# Antibody Fv variants against LSm6

The Fv covered a largely β-stranded surface of U6 snRNA-associated Sm-like protein LSm6, from jawed vertebrates, where aromatic and aliphatic side chains lay among charged and polar ones. All structures and outcomes here were computed, and none was measured at the bench.

Target: MSLRKQTPSDFLKQIIGRPVVVKLNSGVDYRGVLACLDGYMNIALEQTEEYVNGQLKNKYGDAFIRGNNVLYISTQKRRL

Starting design: VH: QITLKESGPTLVKPTQTLTLTCTFSGFSLSTGEGVVSWIRQPPGKALEWLASISGSDKKYYNPSLKSRLTVTKDTSKNQVVLTMTNMDPVDTATYYCARIENGSNAYWGQGTLVTVSS VL: DIQMTQSPSSLSTSVGDRVTITCRASQDVNNFLAWYQQKPGKAPKLLIYDATSLQSGVASRFSGSGSGTDFTFTISSLQPEDVATYFCQQYLAFPWTFGQGTKLEIK

Numbering is sequential along each chain. Binder residues are marked heavy or light; unmarked residues are the target's. Each design was built on the incumbent, the best so far.

## 1. Heavy G55S/S56D

In CDR-H2, heavy G55 had no stable contact and heavy S56 grazed C36 and L37. By the model's reckoning, the variant bound about as well as the incumbent, which stayed. Both new residues brushed D38, and the aspartate also L37, probably too lightly to matter.

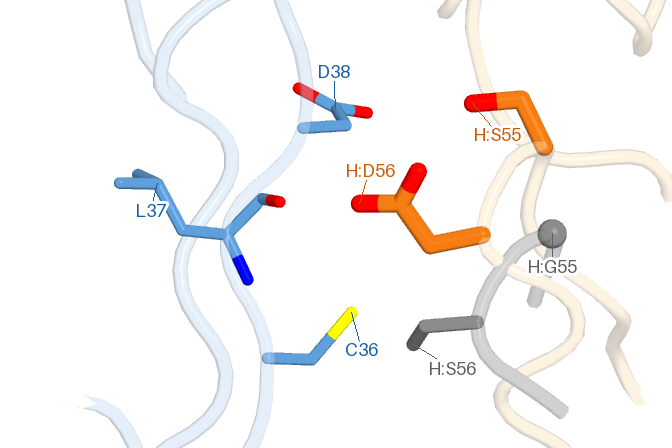
Heavy G55S/S56D near C36, L37 and D38, with old side chains gray, new ones orange and target residues blue. Here and below, any dashes link polar atoms that lie close in one sampled model; the text goes by what most predictions agree on, which may be fewer bonds.

## 2. Light N31T/L92W

Light N31 skimmed N69, while light L92, in CDR-L3, lay against Y30 and Y60 and paired backbones with F64. Grafting these replacements onto the incumbent greatly loosened its predicted grip. No reliable pose emerged. Tryptophan may have been too bulky, although its effect was not isolated.

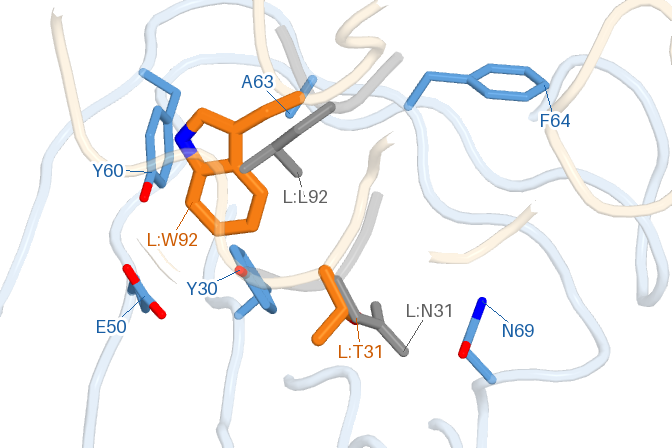
Light N31T/L92W overlaid on the incumbent's pose, near Y30, Y60, F64 and N69.

## 3. Heavy E101G, light W96F

Heavy E101, in CDR-H3, just reached R66; light W96, in CDR-L3, rested on F64. The variant's computed affinity came out ahead, and it became the incumbent. Heavy G101 hydrogen-bonded to R66 through its backbone, and light F96 still met F64. Glycine's flexibility, a better-fitting ring, or both may have helped.

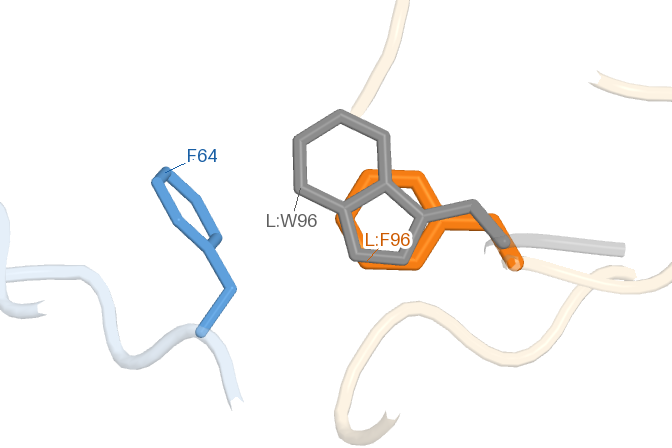
Light W96F beside F64.

## 4. Heavy E33W, light L92H

Heavy E33, in CDR-H1, leaned on Y40, and light L92 on Y30 and Y60. Against the incumbent, this pair was predicted to lose heavily on binding. The model could not place it with confidence. Polar histidine may have suited the aromatic patch poorly, or tryptophan may have crowded Y40.

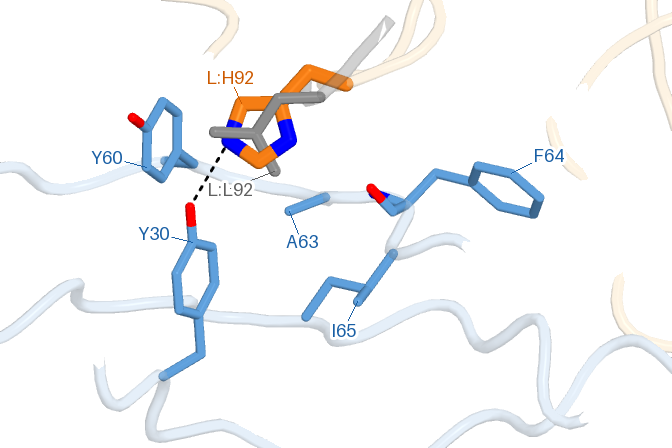
Light L92H with Y30, Y60 and F64.

## 5. Heavy S56R/G103Y

Heavy S56 had only glancing contact with L37, as did heavy G103 with R66. The variant was expected to bind better, and both replacements were kept. Heavy R56 lay along K13 and I16, perhaps burying enough surface to offset repulsion from the lysine. Heavy Y103 brushed N68 and heavy N102 settled against Y40, while heavy G101 lost its bond to R66.

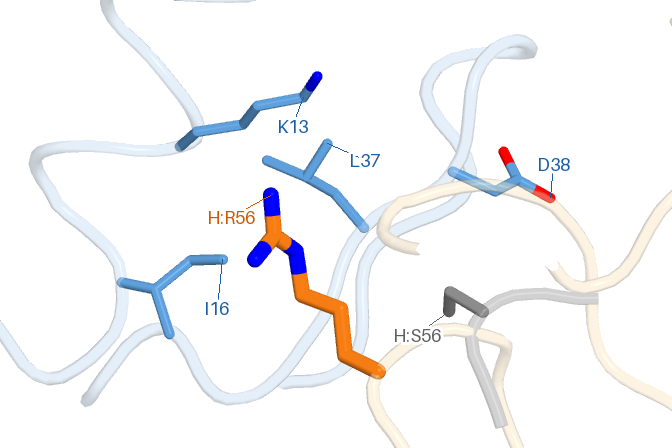
Heavy S56R with K13, I16 and L37.

## 6. Heavy Y60G, light Q27L

Heavy Y60, in CDR-H2, rested against D62; light Q27, in CDR-L1, touched target Y60 and hydrogen-bonded to the K59 backbone. The model judged the variant a weaker binder than the incumbent. Glycine made no lasting contact, and leucine met N58 and target Y60 but could not supply the hydrogen bond. Either loss could have mattered, as could a lost bond between light N30 and E50.

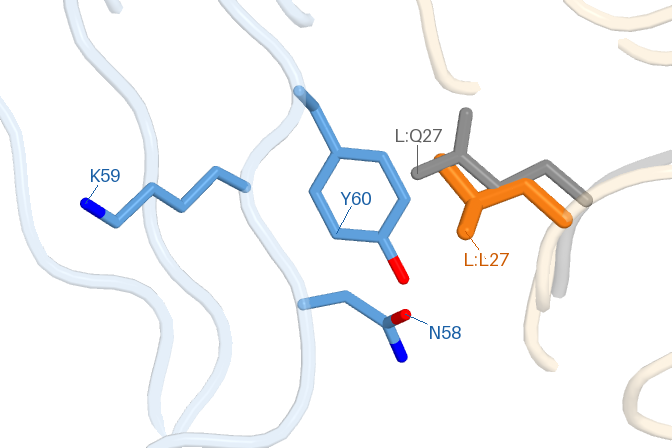
Light Q27L with target N58, K59 and Y60.

## 7. Light A93L

Light A93, in CDR-L3, sat against target Y60. This single replacement sharply loosened the incumbent's modelled grip. Leucine reached A63 as well, but the bonds from light Q27 to K59, light N30 to E50 and heavy G32 to G39 disappeared. The extra bulk probably pushed the Fv out of position.

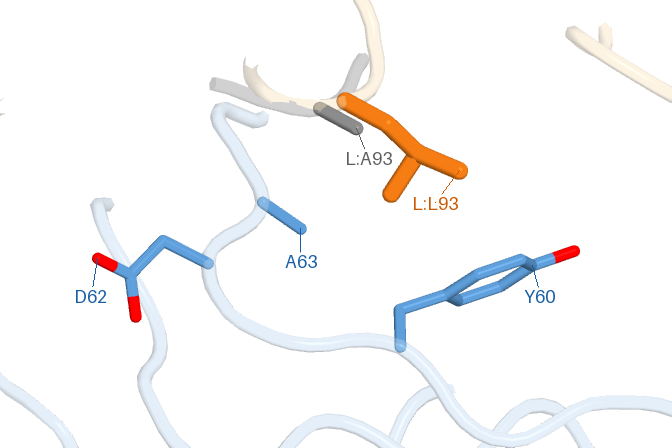
Light A93L with target Y60, D62 and A63.

## 8. Heavy Y60K, light F32W

Heavy Y60 contacted D62, and light F32, in CDR-L1, contacted L24 and N69. Predicted affinity came out behind the incumbent's. Lysine formed salt bridges with E46 and D62, and tryptophan added Y30, I65 and R66. However, heavy I100 left F64, heavy N102 left Y40 and light D50 lost its bond to N69, suggesting that local gains disturbed the wider fit.

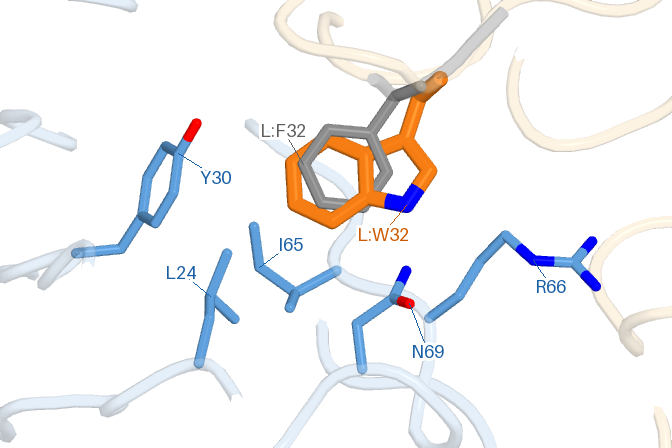
Light F32W among L24, Y30, I65, R66 and N69.

## 9. Light Y91L

Light Y91, in CDR-L3, pressed against R66. In the prediction, leucine won on binding, and it was carried forward. It only grazed F64 and R66, but heavy R56 gained a hydrogen bond to the L37 backbone and escaped the nearby charge of K13. The smaller side chain may have let the Fv seat better.

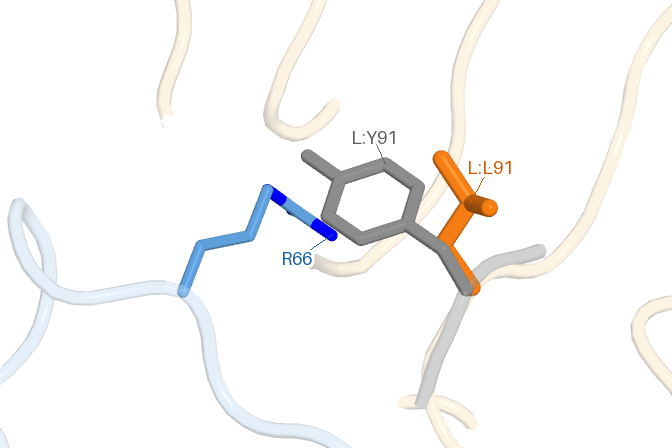
Light Y91L beside R66.

## 10. Heavy Y103G, light F32L

Heavy Y103 now rested on N68, and light F32 spanned L24, Y30, I65, R66 and N69. The variant was computed to bind far worse than the incumbent. Glycine's backbone bonded to R66, but leucine made only faint contacts, and light N30 lost its bonds to Y30 and E50. Removing the broadly engaged phenyl ring was a plausible, unisolated cause.

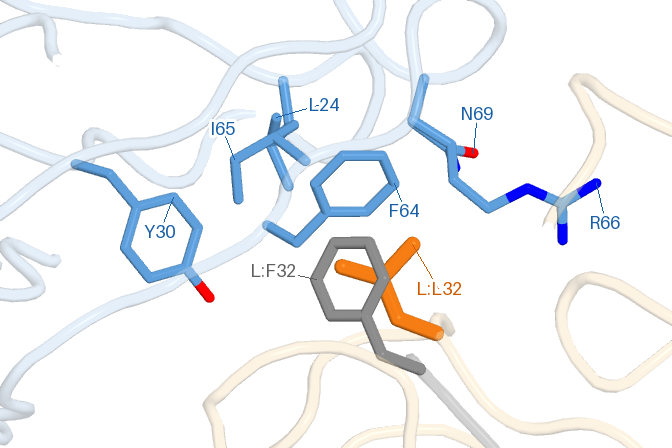
Light F32L with L24, Y30, I65 and N69.

## 11. Heavy Y60R, light N30L

Heavy Y60 lay on D62, while light N30 hydrogen-bonded to Y30 and E50. By the model's reckoning, this was a much weaker binder than the incumbent. Arginine formed a salt bridge with D62; leucine touched Y30 but made neither hydrogen bond. The new charge pair apparently could not make up for what was removed.

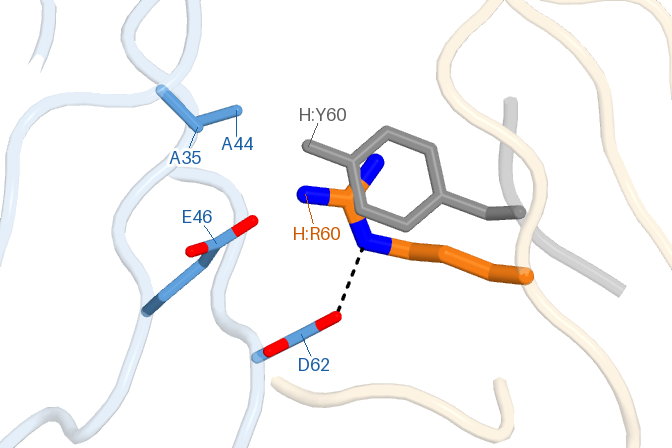
Heavy Y60R with A44, E46 and D62.

## 12. Light D50I/L91V

Light D50, in CDR-L2, held a salt bridge to R66 and hydrogen bonds to N68 and N69; light L91 skimmed F64 and R66. Grafting in the pair severely weakened the incumbent's predicted grip. The pose was uncertain, but isoleucine cannot make aspartate's polar bonds, which probably contributed.

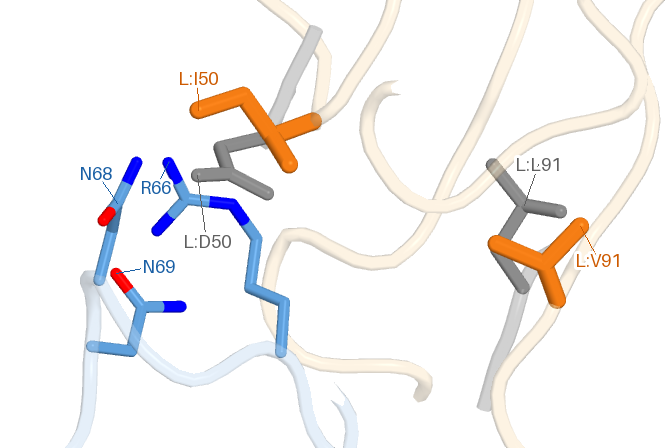
Light D50I/L91V near R66, N68 and N69.

## 13. Heavy G34L, light F94R

The backbone of heavy G34 bonded to D38. Light F94 paired backbones with D62 and covered D62, A63 and F64. Computed affinity came out far behind the incumbent's, with no dependable pose to inspect. Leucine may have strained CDR-H1, or arginine may have replaced the ring's packing poorly.

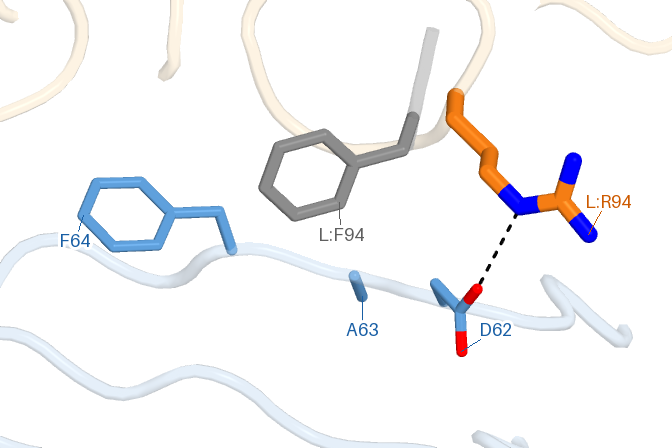
Light F94R with D62, A63 and F64.

## 14. Heavy S54F/Y103V

Heavy S54, in CDR-H2, scarcely reached C36, and heavy Y103 lay against N68. The pair was predicted to win on binding and became the incumbent. Phenylalanine covered C36, L37, A44 and F64, while valine brushed R66. Heavy Y60 gained a hydrogen bond to E46, and heavy R99 one to Y40. Burying the hydrophobic patch seemed a likely benefit, though the replacements were not tested separately.

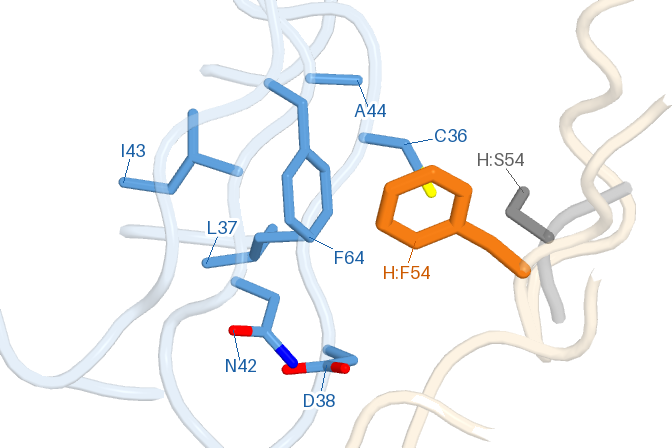
Heavy S54F with C36, L37, A44 and F64.

## 15. Light F32P/L92Y

Light F32 touched L24, Y30 and N69, and light L92 touched Y30, Y60 and the F64 backbone. The variant was expected to bind far worse than the incumbent. Tyrosine preserved leucine's contacts, but proline merely grazed R66, and the bonds from light Q27 to K59 and light N30 to E50 vanished. Proline may have distorted CDR-L1.

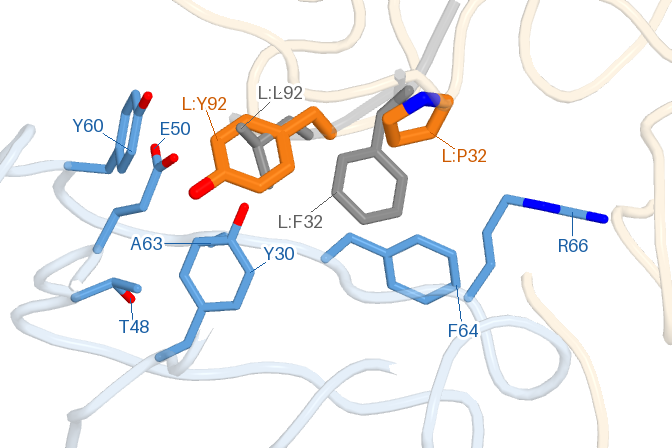
Light F32P/L92Y with Y30, E50, Y60 and R66.

## The final design and the target's preferences

Design 14 was the best overall, carrying heavy S54F/S56R/E101G/G103V and light Y91L/W96F. It was predicted to bind far better than the start, through a confidently modelled interface.

Final design: VH: QITLKESGPTLVKPTQTLTLTCTFSGFSLSTGEGVVSWIRQPPGKALEWLASIFGRDKKYYNPSLKSRLTVTKDTSKNQVVLTMTNMDPVDTATYYCARIGNVSNAYWGQGTLVTVSS VL: DIQMTQSPSSLSTSVGDRVTITCRASQDVNNFLAWYQQKPGKAPKLLIYDATSLQSGVASRFSGSGSGTDFTFTISSLQPEDVATYFCQQLLAFPFTFGQGTKLEIK

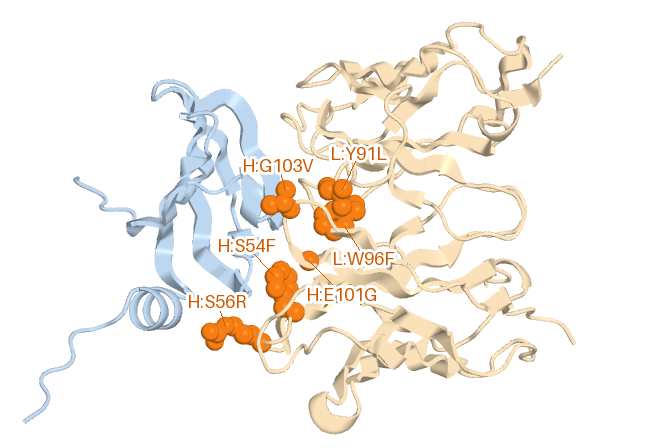
The final complex, with the target pale blue, the binder pale orange and side chains that differ from the start as orange spheres.

The predictions favored a light CDR3 whose backbone paired with D62 and F64, with leucine at light 91 and 92, a small alanine at light 93, and phenylalanine at light 94 and 96. Around it, they favored light F32 against L24 and Y30, and polar partners for polar groups: light Q27 for the K59 backbone, light N30 for E50, and light D50 for R66 and N68.

On the heavy chain, they favored an aromatic ring at heavy 54 over the hydrophobic patch, arginine at heavy 56, tyrosine at heavy 60, and glycine at heavy 34 and 101. Only light 91 and 93 were tested alone, so the other preferences were less certain.

The predictions disfavored added bulk at light 93 and, in paired replacements, rings at light 92, hydrophobic residues at the polar anchors, and departures from light F32 or heavy Y60. Extra packing or salt bridges tended not to pay when established hydrogen bonds were lost.